# Editing a minibinder against a Fis family transcriptional regulator

Target, a *Caballeronia humi* Fis family transcriptional regulator or one domain of it: MEELTQTAPYARAMTLPVAPAIATELALVYHVILEAMRGGYGNEAHLGSMLQLTIRTLLIGEKGRVRLKQHVFREAQNGIVRCRLAGMRTGSWTPDPATYETLCEVLATFDRQLAVTPFYEFMLVNEEVNASIARRKAKAAKKDAKSG

Starting minibinder, 69 residues: MTLLERFKIGFANALEENSDELLEDFQRQFVEEMKEAIREFAEEVEKAGGPDFFEIVLDVSDDLALGRR

Structure prediction before any mutation:
Amino acid sequence: MEELTQTAPYARAMTLPVAPAIATELALVYHVILEAMRGGYGNEAHLGSMLQLTIRTLLIGEKGRVRLKQHVFREAQNGIVRCRLAGMRTGSWTPDPATYETLCEVLATFDRQLAVTPFYEFMLVNEEVNASIARRKAKAAKKDAKSG
Amino acid sequence: MTLLERFKIGFANALEENSDELLEDFQRQFVEEMKEAIREFAEEVEKAGGPDFFEIVLDVSDDLALGRR
């Protein structure tokens, strides 16, 4: 009894998702970004945030909670590249309709993941994303140093 | 110290005290740091000079698409 009581917060942290109100706060950041882009108020940073979300959603799905379909990931990736090329050429960062629909699906998948993914698994994925970016950033910095 | 390392320390304390309040506080702190990280990410995308940060993140996404970790 005493041992079970003392482990209850640990078990909750290991098995329970982020509280719904807190999950809503996080998801809203991405929803606002996507709608700003659709409305013509987007920029390169907004698009980068959608790419980050896409990566995050893929990795969370690989932990076994609400999988992001591989073709949706590839379509989002390709649509983001098209959107970036258009934005750099024209100054307009509005996604084409196919890209918008695909990013809506990524975000809807992320919303479902927040509802069911244990908090600690969500934290581990966040560290994995940061580490992957850091590793690539360090590789790029080494290339610059050698070329210089 | 990483957020995960801080969480582990705080969770060990919460386990001793059996406190749901401490768990919810750590969830909130984590999400607030994630929201801040999203803002910092955006700043990094727009930074001039050095390697293009957007391209670095694209490279990560390509690695994941190809099964590279």

The modelled site spanned several target helices. Binder helix 1 touched target A13 and M123, helix 2 ran past target I22, L26, V29 and F119, and helix 3 covered target L51, I55, I80 and I133. Target E25, R84, R136 and K137 supplied salt bridges.

All structures and binding outcomes here came from computation, and none from experiment. Each candidate was built on the best design so far, the incumbent, and compared with it. Edits always refer to binder positions.

## F11->L/F54->T/L58->I

The candidate F11->L/F54->T/L58->I was predicted to be severely damaging. In the starting design, binder F11 had touched target A13, F54 had nestled among target E44, L47, G48, L51, I80 and R84, and L58 had met target L51 and V81. Small, polar threonine probably could not replace the ring, but the candidate had no reliable bound model in which to check this.

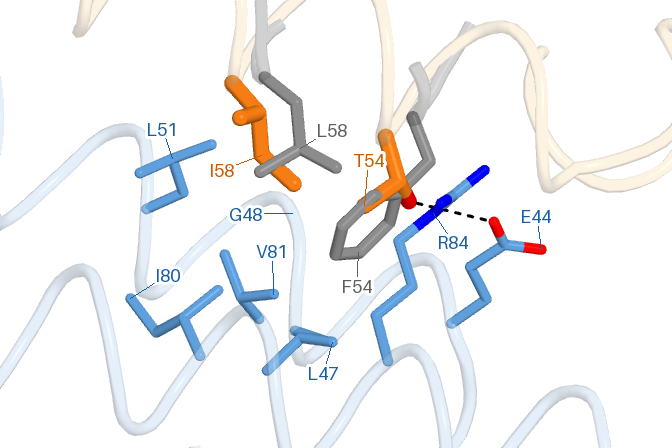
F54->T/L58->I near target L47, L51, I80 and V81, with old side chains gray, new ones orange and target residues blue. Throughout, dashed lines are the polar contacts of just the one model drawn; the text counts only contacts that most of the models share.

## F54->R/D59->Q/A65->N

F54->R/D59->Q/A65->N was computed to be strongly unfavorable, and its placement was uncertain. Binder D59 had rested against target R136, while A65 had only grazed the target. Arginine at 54 would have brought a positive charge into a largely nonpolar pocket beside target R84, a plausible mismatch.

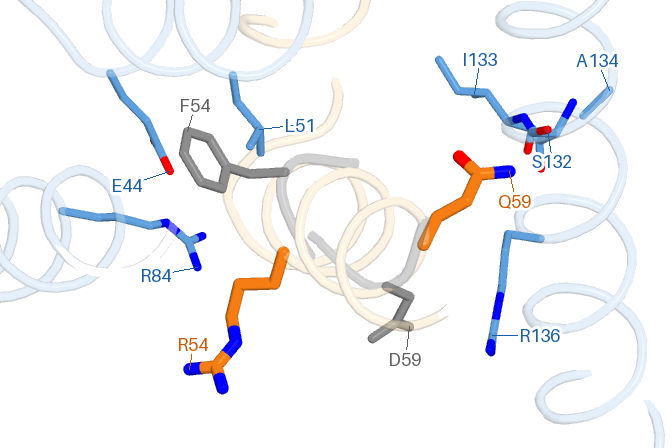
F54->R/D59->Q overlaid on the incumbent's pose, with target L51, R84 and R136.

## E24->R/V31->E/A65->G

Together, E24->R/V31->E/A65->G were predicted to destabilize the complex greatly, leaving no trustworthy pose. Binder E24 and A65 had made marginal contacts, whereas V31 had sat against target I22 and L26. A glutamate there may have been costly, since burying a carboxylate strips away its water.

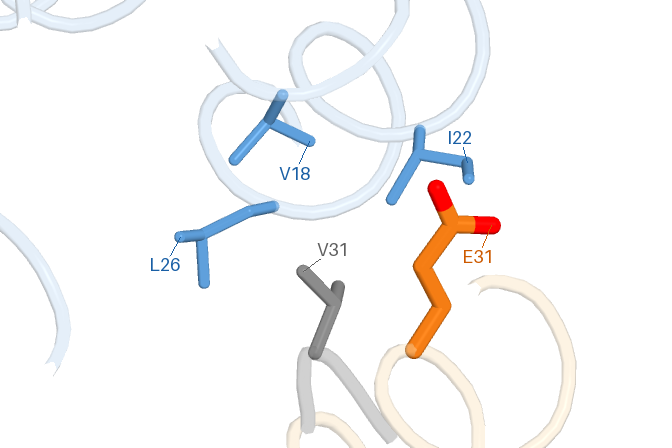
V31->E overlaid on the incumbent's pose, beside target V18, I22 and L26.

## F26->Y/F54->Q/E55->Y

F26->Y/F54->Q/E55->Y was predicted to be highly damaging and could not be placed reliably. Binder F26 had merely brushed target F119. The other edits removed the ring at 54 and the charge that had paired binder E55 with target R84, and either loss could have mattered.

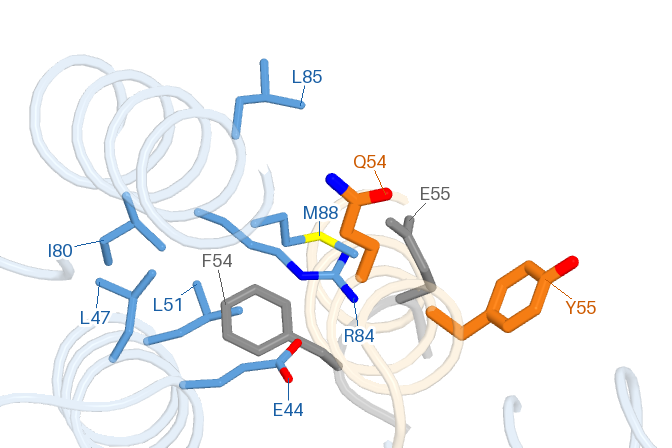
F54->Q/E55->Y overlaid on the incumbent's pose, with target L47, L51, I80 and R84.

## L23->Q/F54->V/R69->Y

For L23->Q/F54->V/R69->Y, the computed result was very unfavorable, with no dependable binding mode. Binder L23 had contacted target A13, and R69 had formed a salt bridge with target E62. Valine kept position 54 nonpolar, hinting that size mattered too, although the accompanying edits clouded that inference.

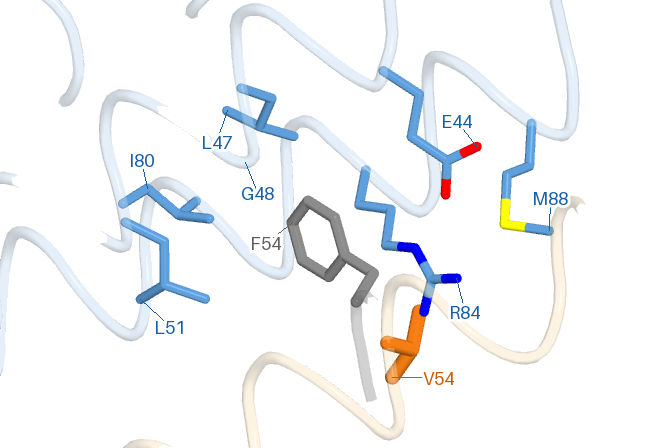
F54->V overlaid on the incumbent's pose, among target L47, L51, I80 and R84.

## E24->Q/I38->A/E46->K

E24->Q/I38->A/E46->K was predicted to destabilize the complex. Binder Q24 gained contact with target A19, but A38 lost isoleucine's hold on target V29 and Y30, and K46 lost target A45. The salt bridge from binder K35 to target E25 also disappeared. Alanine was probably too short for this hydrophobic patch.

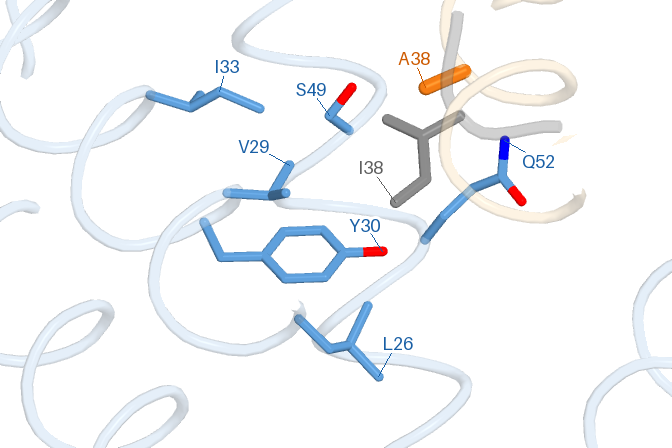
I38->A opposite target V29, Y30 and I33.

## F41->W/G50->Y/L58->D

The combination F41->W/G50->Y/L58->D was computed to be sharply unfavorable, and no convincing pose emerged. Binder F41 had lain against target G48, S49 and Q52, while loop residue G50 had scarcely reached target D144. Larger rings may have fitted poorly, and aspartate at 58 put a charge where leucine had met nonpolar target L51 and V81.

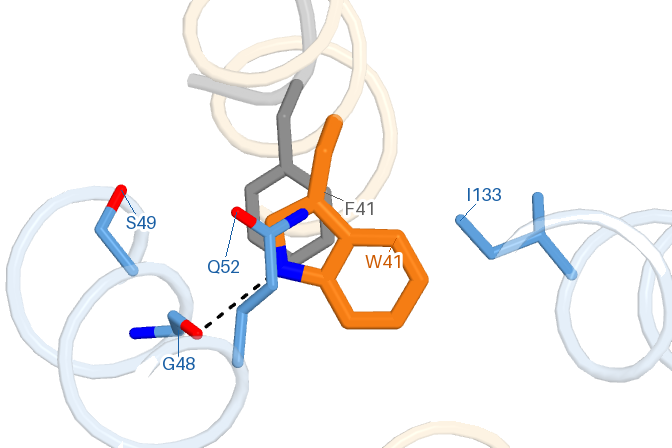
F41->W beside target G48, S49 and Q52.

## F11->M/F53->Y/F54->W

F11->M/F53->Y/F54->W was predicted to be advantageous, and this candidate became the incumbent. Binder W54 kept phenylalanine's neighbors and added a hydrogen bond to target E44. Tryptophan offers both a broad nonpolar face and an NH donor, which plausibly suited a hydrophobic pocket with an acidic edge.

Binder M11 reached target L16 as well as A13, while Y53 lost steady contact with target I133. Binder L3 took over from its neighbor L4 against target M123 and E127. All three edits were carried forward, and none could be credited alone.

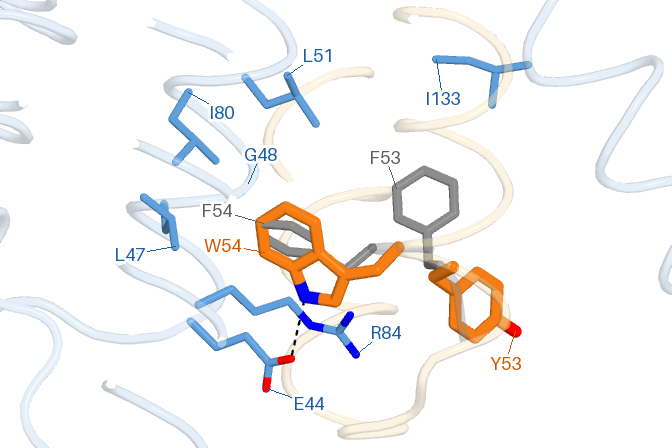
F53->Y/F54->W with target E44, L51, I80, R84 and I133.

## F30->H/E44->D/D52->Y

Against the new incumbent, F30->H/E44->D/D52->Y was predicted to be severely damaging. Binder H30 stayed against target F119, F122 and M123 and hydrogen-bonded to target N126. Binder D44 kept the salt bridge to target K137, and Y52 gained target A140. These contacts did not explain the decline, though histidine may have been too polar for its surroundings.

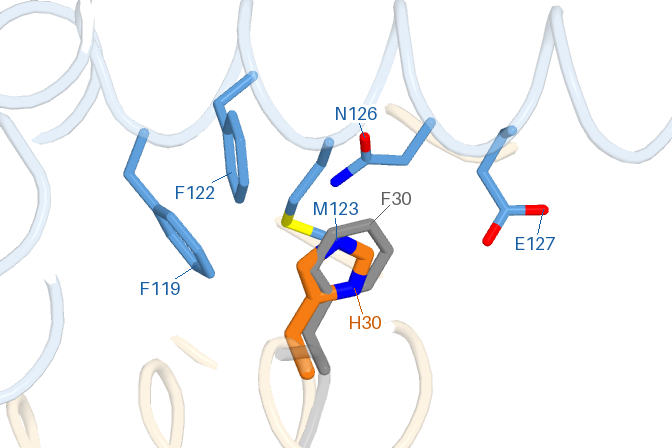
F30->H among target F119, F122, M123 and N126.

## F7->Q/F30->W/L64->D

F7->Q/F30->W/L64->D was predicted to destabilize the complex profoundly, with its geometry left unresolved. Binder F7 had touched target A13, M14, F119, Y120 and M123, and L64 had covered target I55 and L59. Polar replacements probably suited neither patch, and tryptophan may have crowded the space beside target F122.

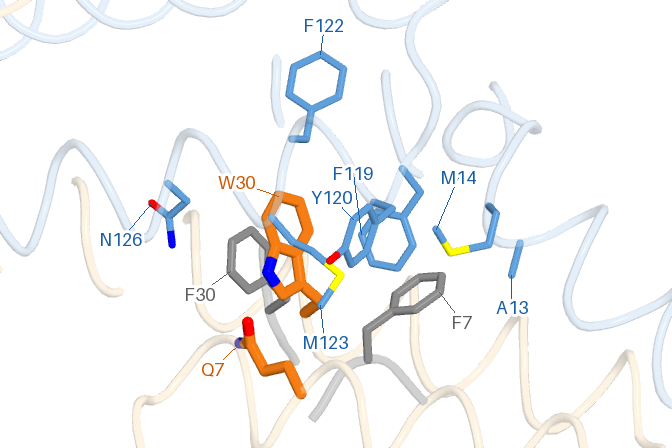
F7->Q/F30->W near target A13, F119, Y120, F122 and M123.

## N18->D/K35->R/D62->R

N18->D/K35->R/D62->R was computed to be strongly favorable, so all three edits entered the incumbent. Binder K35 had rested on target L26 in the previous incumbent, whereas R35 formed a salt bridge with target E25, a pairing lysine had made in the starting design. Arginine's broad guanidinium group may have engaged the carboxylate more readily.

Position 18 had no steady contact before or after, and binder R62 gave up aspartate's hydrogen bond to target Q77. Helix 1 contacts shifted too, with binder T2 and L4 gaining target E127, so the salt bridge was only one possible contributor.

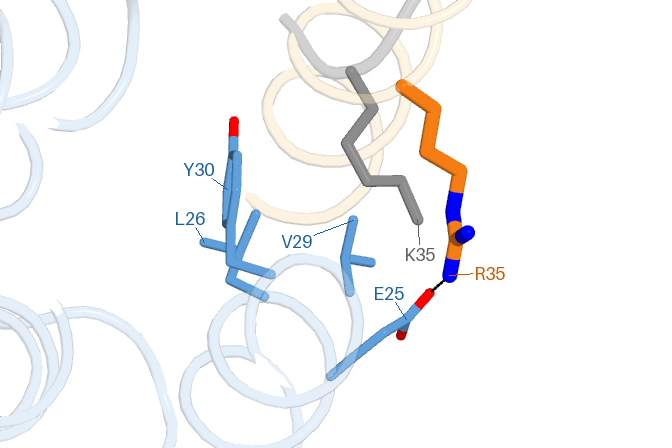
K35->R beside target E25, L26, V29 and Y30.

## K8->V/E44->V/P51->H

The edits K8->V/E44->V/P51->H were predicted to be highly damaging. Binder V8 retained target Y10 and Y120 but lost target L4. Binder V44 could not keep the salt bridge to target K137, and H51 lost proline's contacts with target A140 and D144. Several separate losses may have added up.

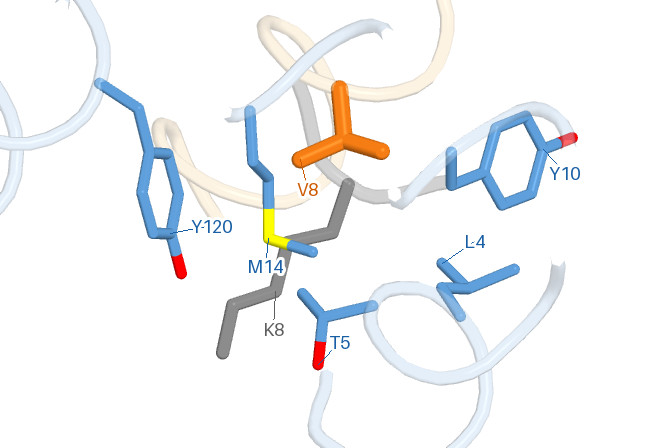
K8->V near target L4, Y10 and Y120.

## F7->M/V45->S/K47->Q

A large destabilization was predicted for F7->M/V45->S/K47->Q. Binder M7 held target F119 and M123 but released A13 and Y120, suggesting that a flexible chain covered this patch less well than a ring. Binder S45 lost target E44. Removing binder K47's positive charge near target K137 evidently did not compensate.

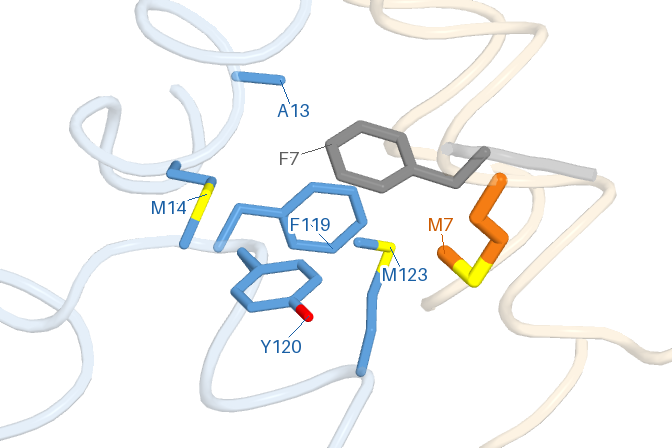
F7->M among target A13, F119, Y120 and M123.

## K8->Y/F41->T/R62->H

K8->Y/F41->T/R62->H was computed to be unfavorable. Binder Y8 kept target L4 and Y10 but lost Y120, and binder L4 left target M123 and E127. Meanwhile, binder T41 added target A45, and H62 made a backbone hydrogen bond with target Q77. This mixture of gains and losses offered no clear cause.

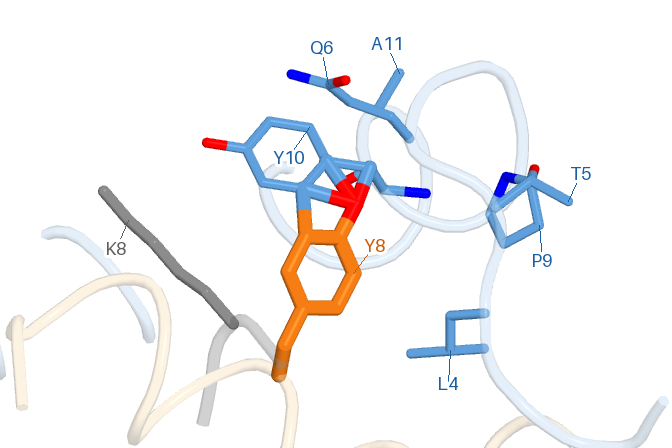
K8->Y near target L4, P9 and Y10, with the incumbent overlaid on the candidate's pose.

## M11->W/A12->N/P51->Y

The candidate carrying M11->W/A12->N/P51->Y was predicted to destabilize the complex. Binder W11 kept target Y10 but exchanged P9 and A13 for M14. Binder N12 lost target L4 and Y10, and Y51 lost target A140 and D144. Bulkier residues may have disturbed the close fit of helix 1.

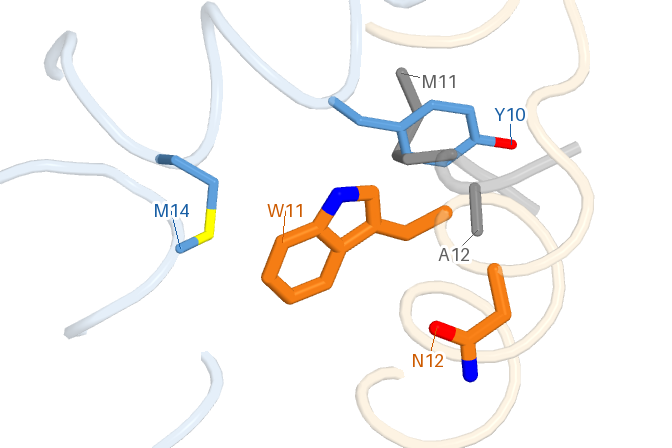
M11->W/A12->N beside target Y10 and M14, with the incumbent overlaid on the candidate's pose.

## M34->N/W54->D/S61->I

M34->N/W54->D/S61->I was predicted to be very damaging and yielded no credible bound arrangement. Binder M34 had contacted target L26, Y30 and R56, and S61 had touched target I55. Aspartate at 54 both removed the ring and brought a negative charge near target E44, a likely double penalty.

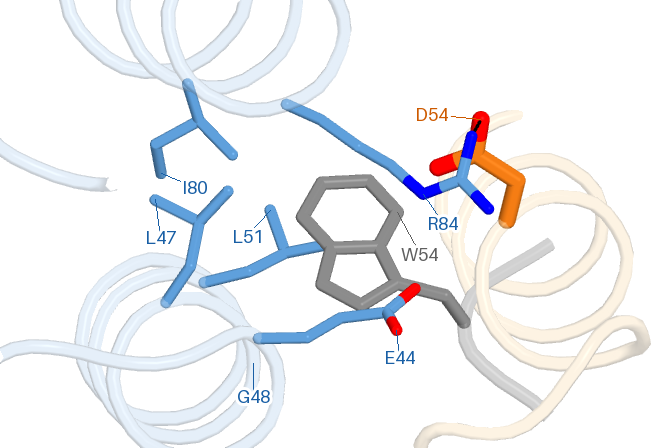
W54->D among target E44, L47, L51, I80 and R84.

## L3->K/F26->A/F41->I

Computation rated L3->K/F26->A/F41->I strongly unfavorable. Binder K3 lost leucine's contact with target M123, although I41 touched target A45 and S49 in addition to G48. Binder F26 had hardly met the target, so any cost of shrinking it may have arisen within the binder's own fold.

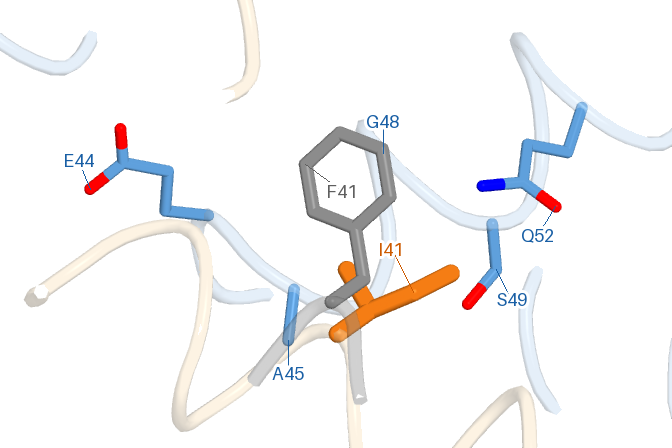
F41->I opposite target A45, G48 and S49.

## L23->N/R35->H/R62->N

L23->N/R35->H/R62->N was predicted to be damaging. Binder N23 lost the nonpolar contact with target A13, and H35, shorter than arginine and mostly neutral, lost the salt bridge to target E25. These losses probably outweighed a new hydrogen bond from binder N62 to target Q77.

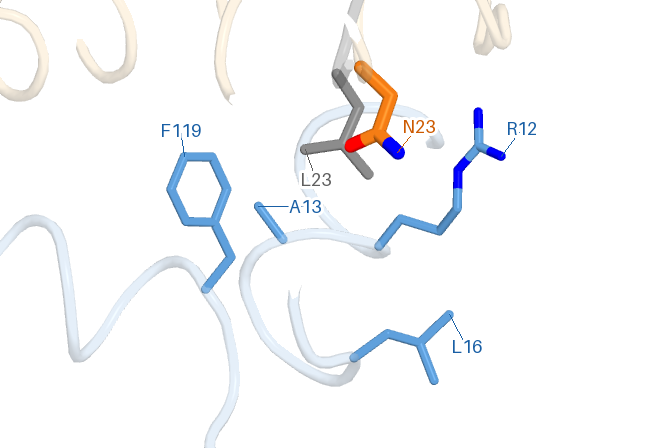
L23->N near target R12, A13 and L16.

## A14->F/W54->Y/A65->W

A14->F/W54->Y/A65->W was computed to be highly unfavorable. Binder F14 found no steady partner, while W65 added target Q70 and R74 to its contact with F73. Binder Y54 kept target L47, L51 and R84 and hydrogen-bonded to the backbone of target I80, but lost target E44. Binder T2 and L4 also lost contacts, yet these changes did not clearly account for so large a decline.

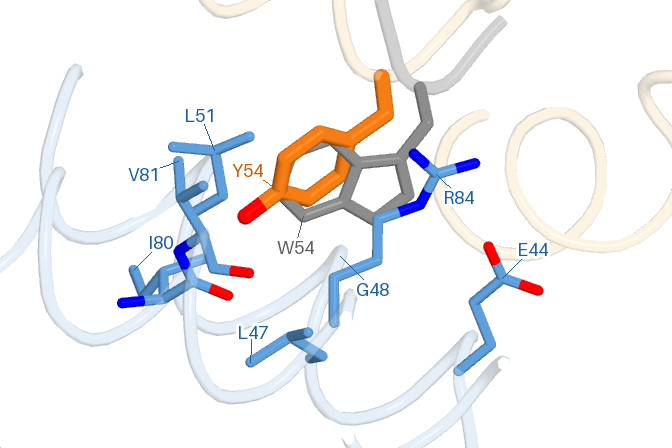
W54->Y among target E44, L47, L51, I80 and R84.

## The design with F11->M/N18->D/K35->R/F53->Y/F54->W/D62->R

Best design overall: MTLLERFKIGMANALEEDSDELLEDFQRQFVEEMREAIREFAEEVEKAGGPDYWEIVLDVSRDLALGRR

These six edits, accumulated from two candidates, were together predicted to stabilize the complex greatly relative to the start, and the interface was modelled with confidence.

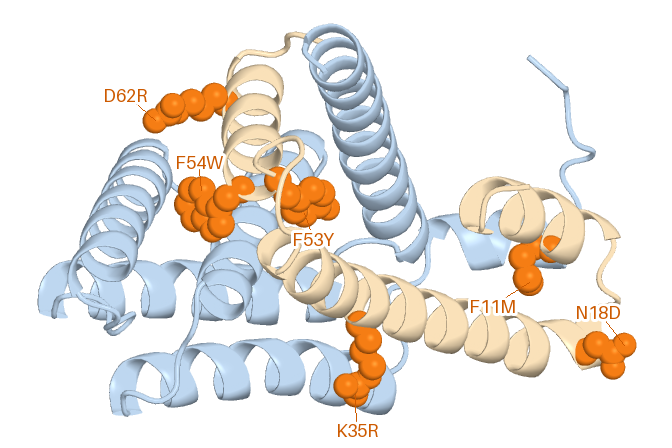
The whole final complex, with the target pale blue, the binder pale orange and side chains differing from the start as orange spheres.

## What the predictions favored for this target

Every candidate combined three edits, so preferences at single positions remained inferences. The most consistent was for a large aromatic residue at binder position 54, against target L47, L51 and I80. Tryptophan appeared in the best design and phenylalanine supported a bound pose, as did tyrosine, though in a much poorer candidate. Every candidate with a nonaromatic residue there lacked a reliable pose.

The predictions also favored phenylalanine at binder positions 7 and 30, around target F119, and at 41, over target G48. Binder M11, L23, V31, M34, I38, L58 and L64 supplied further nonpolar surface, while compact A12 and P51 made contacts that larger replacements lost.

Around this packing, the favored design paired opposite charges: binder R35 with target E25, binder E40 and E44 with target K137, binder D52 and E55 with target R84, and binder D59 and D63 with target R136.

The predictions argued against shrinking the hydrophobic anchors, placing charged or polar groups on nonpolar patches, and giving up the salt bridges to target E25 and K137. An added hydrogen bond was a poor guide by itself, since several candidates gained one and still fell behind the incumbent.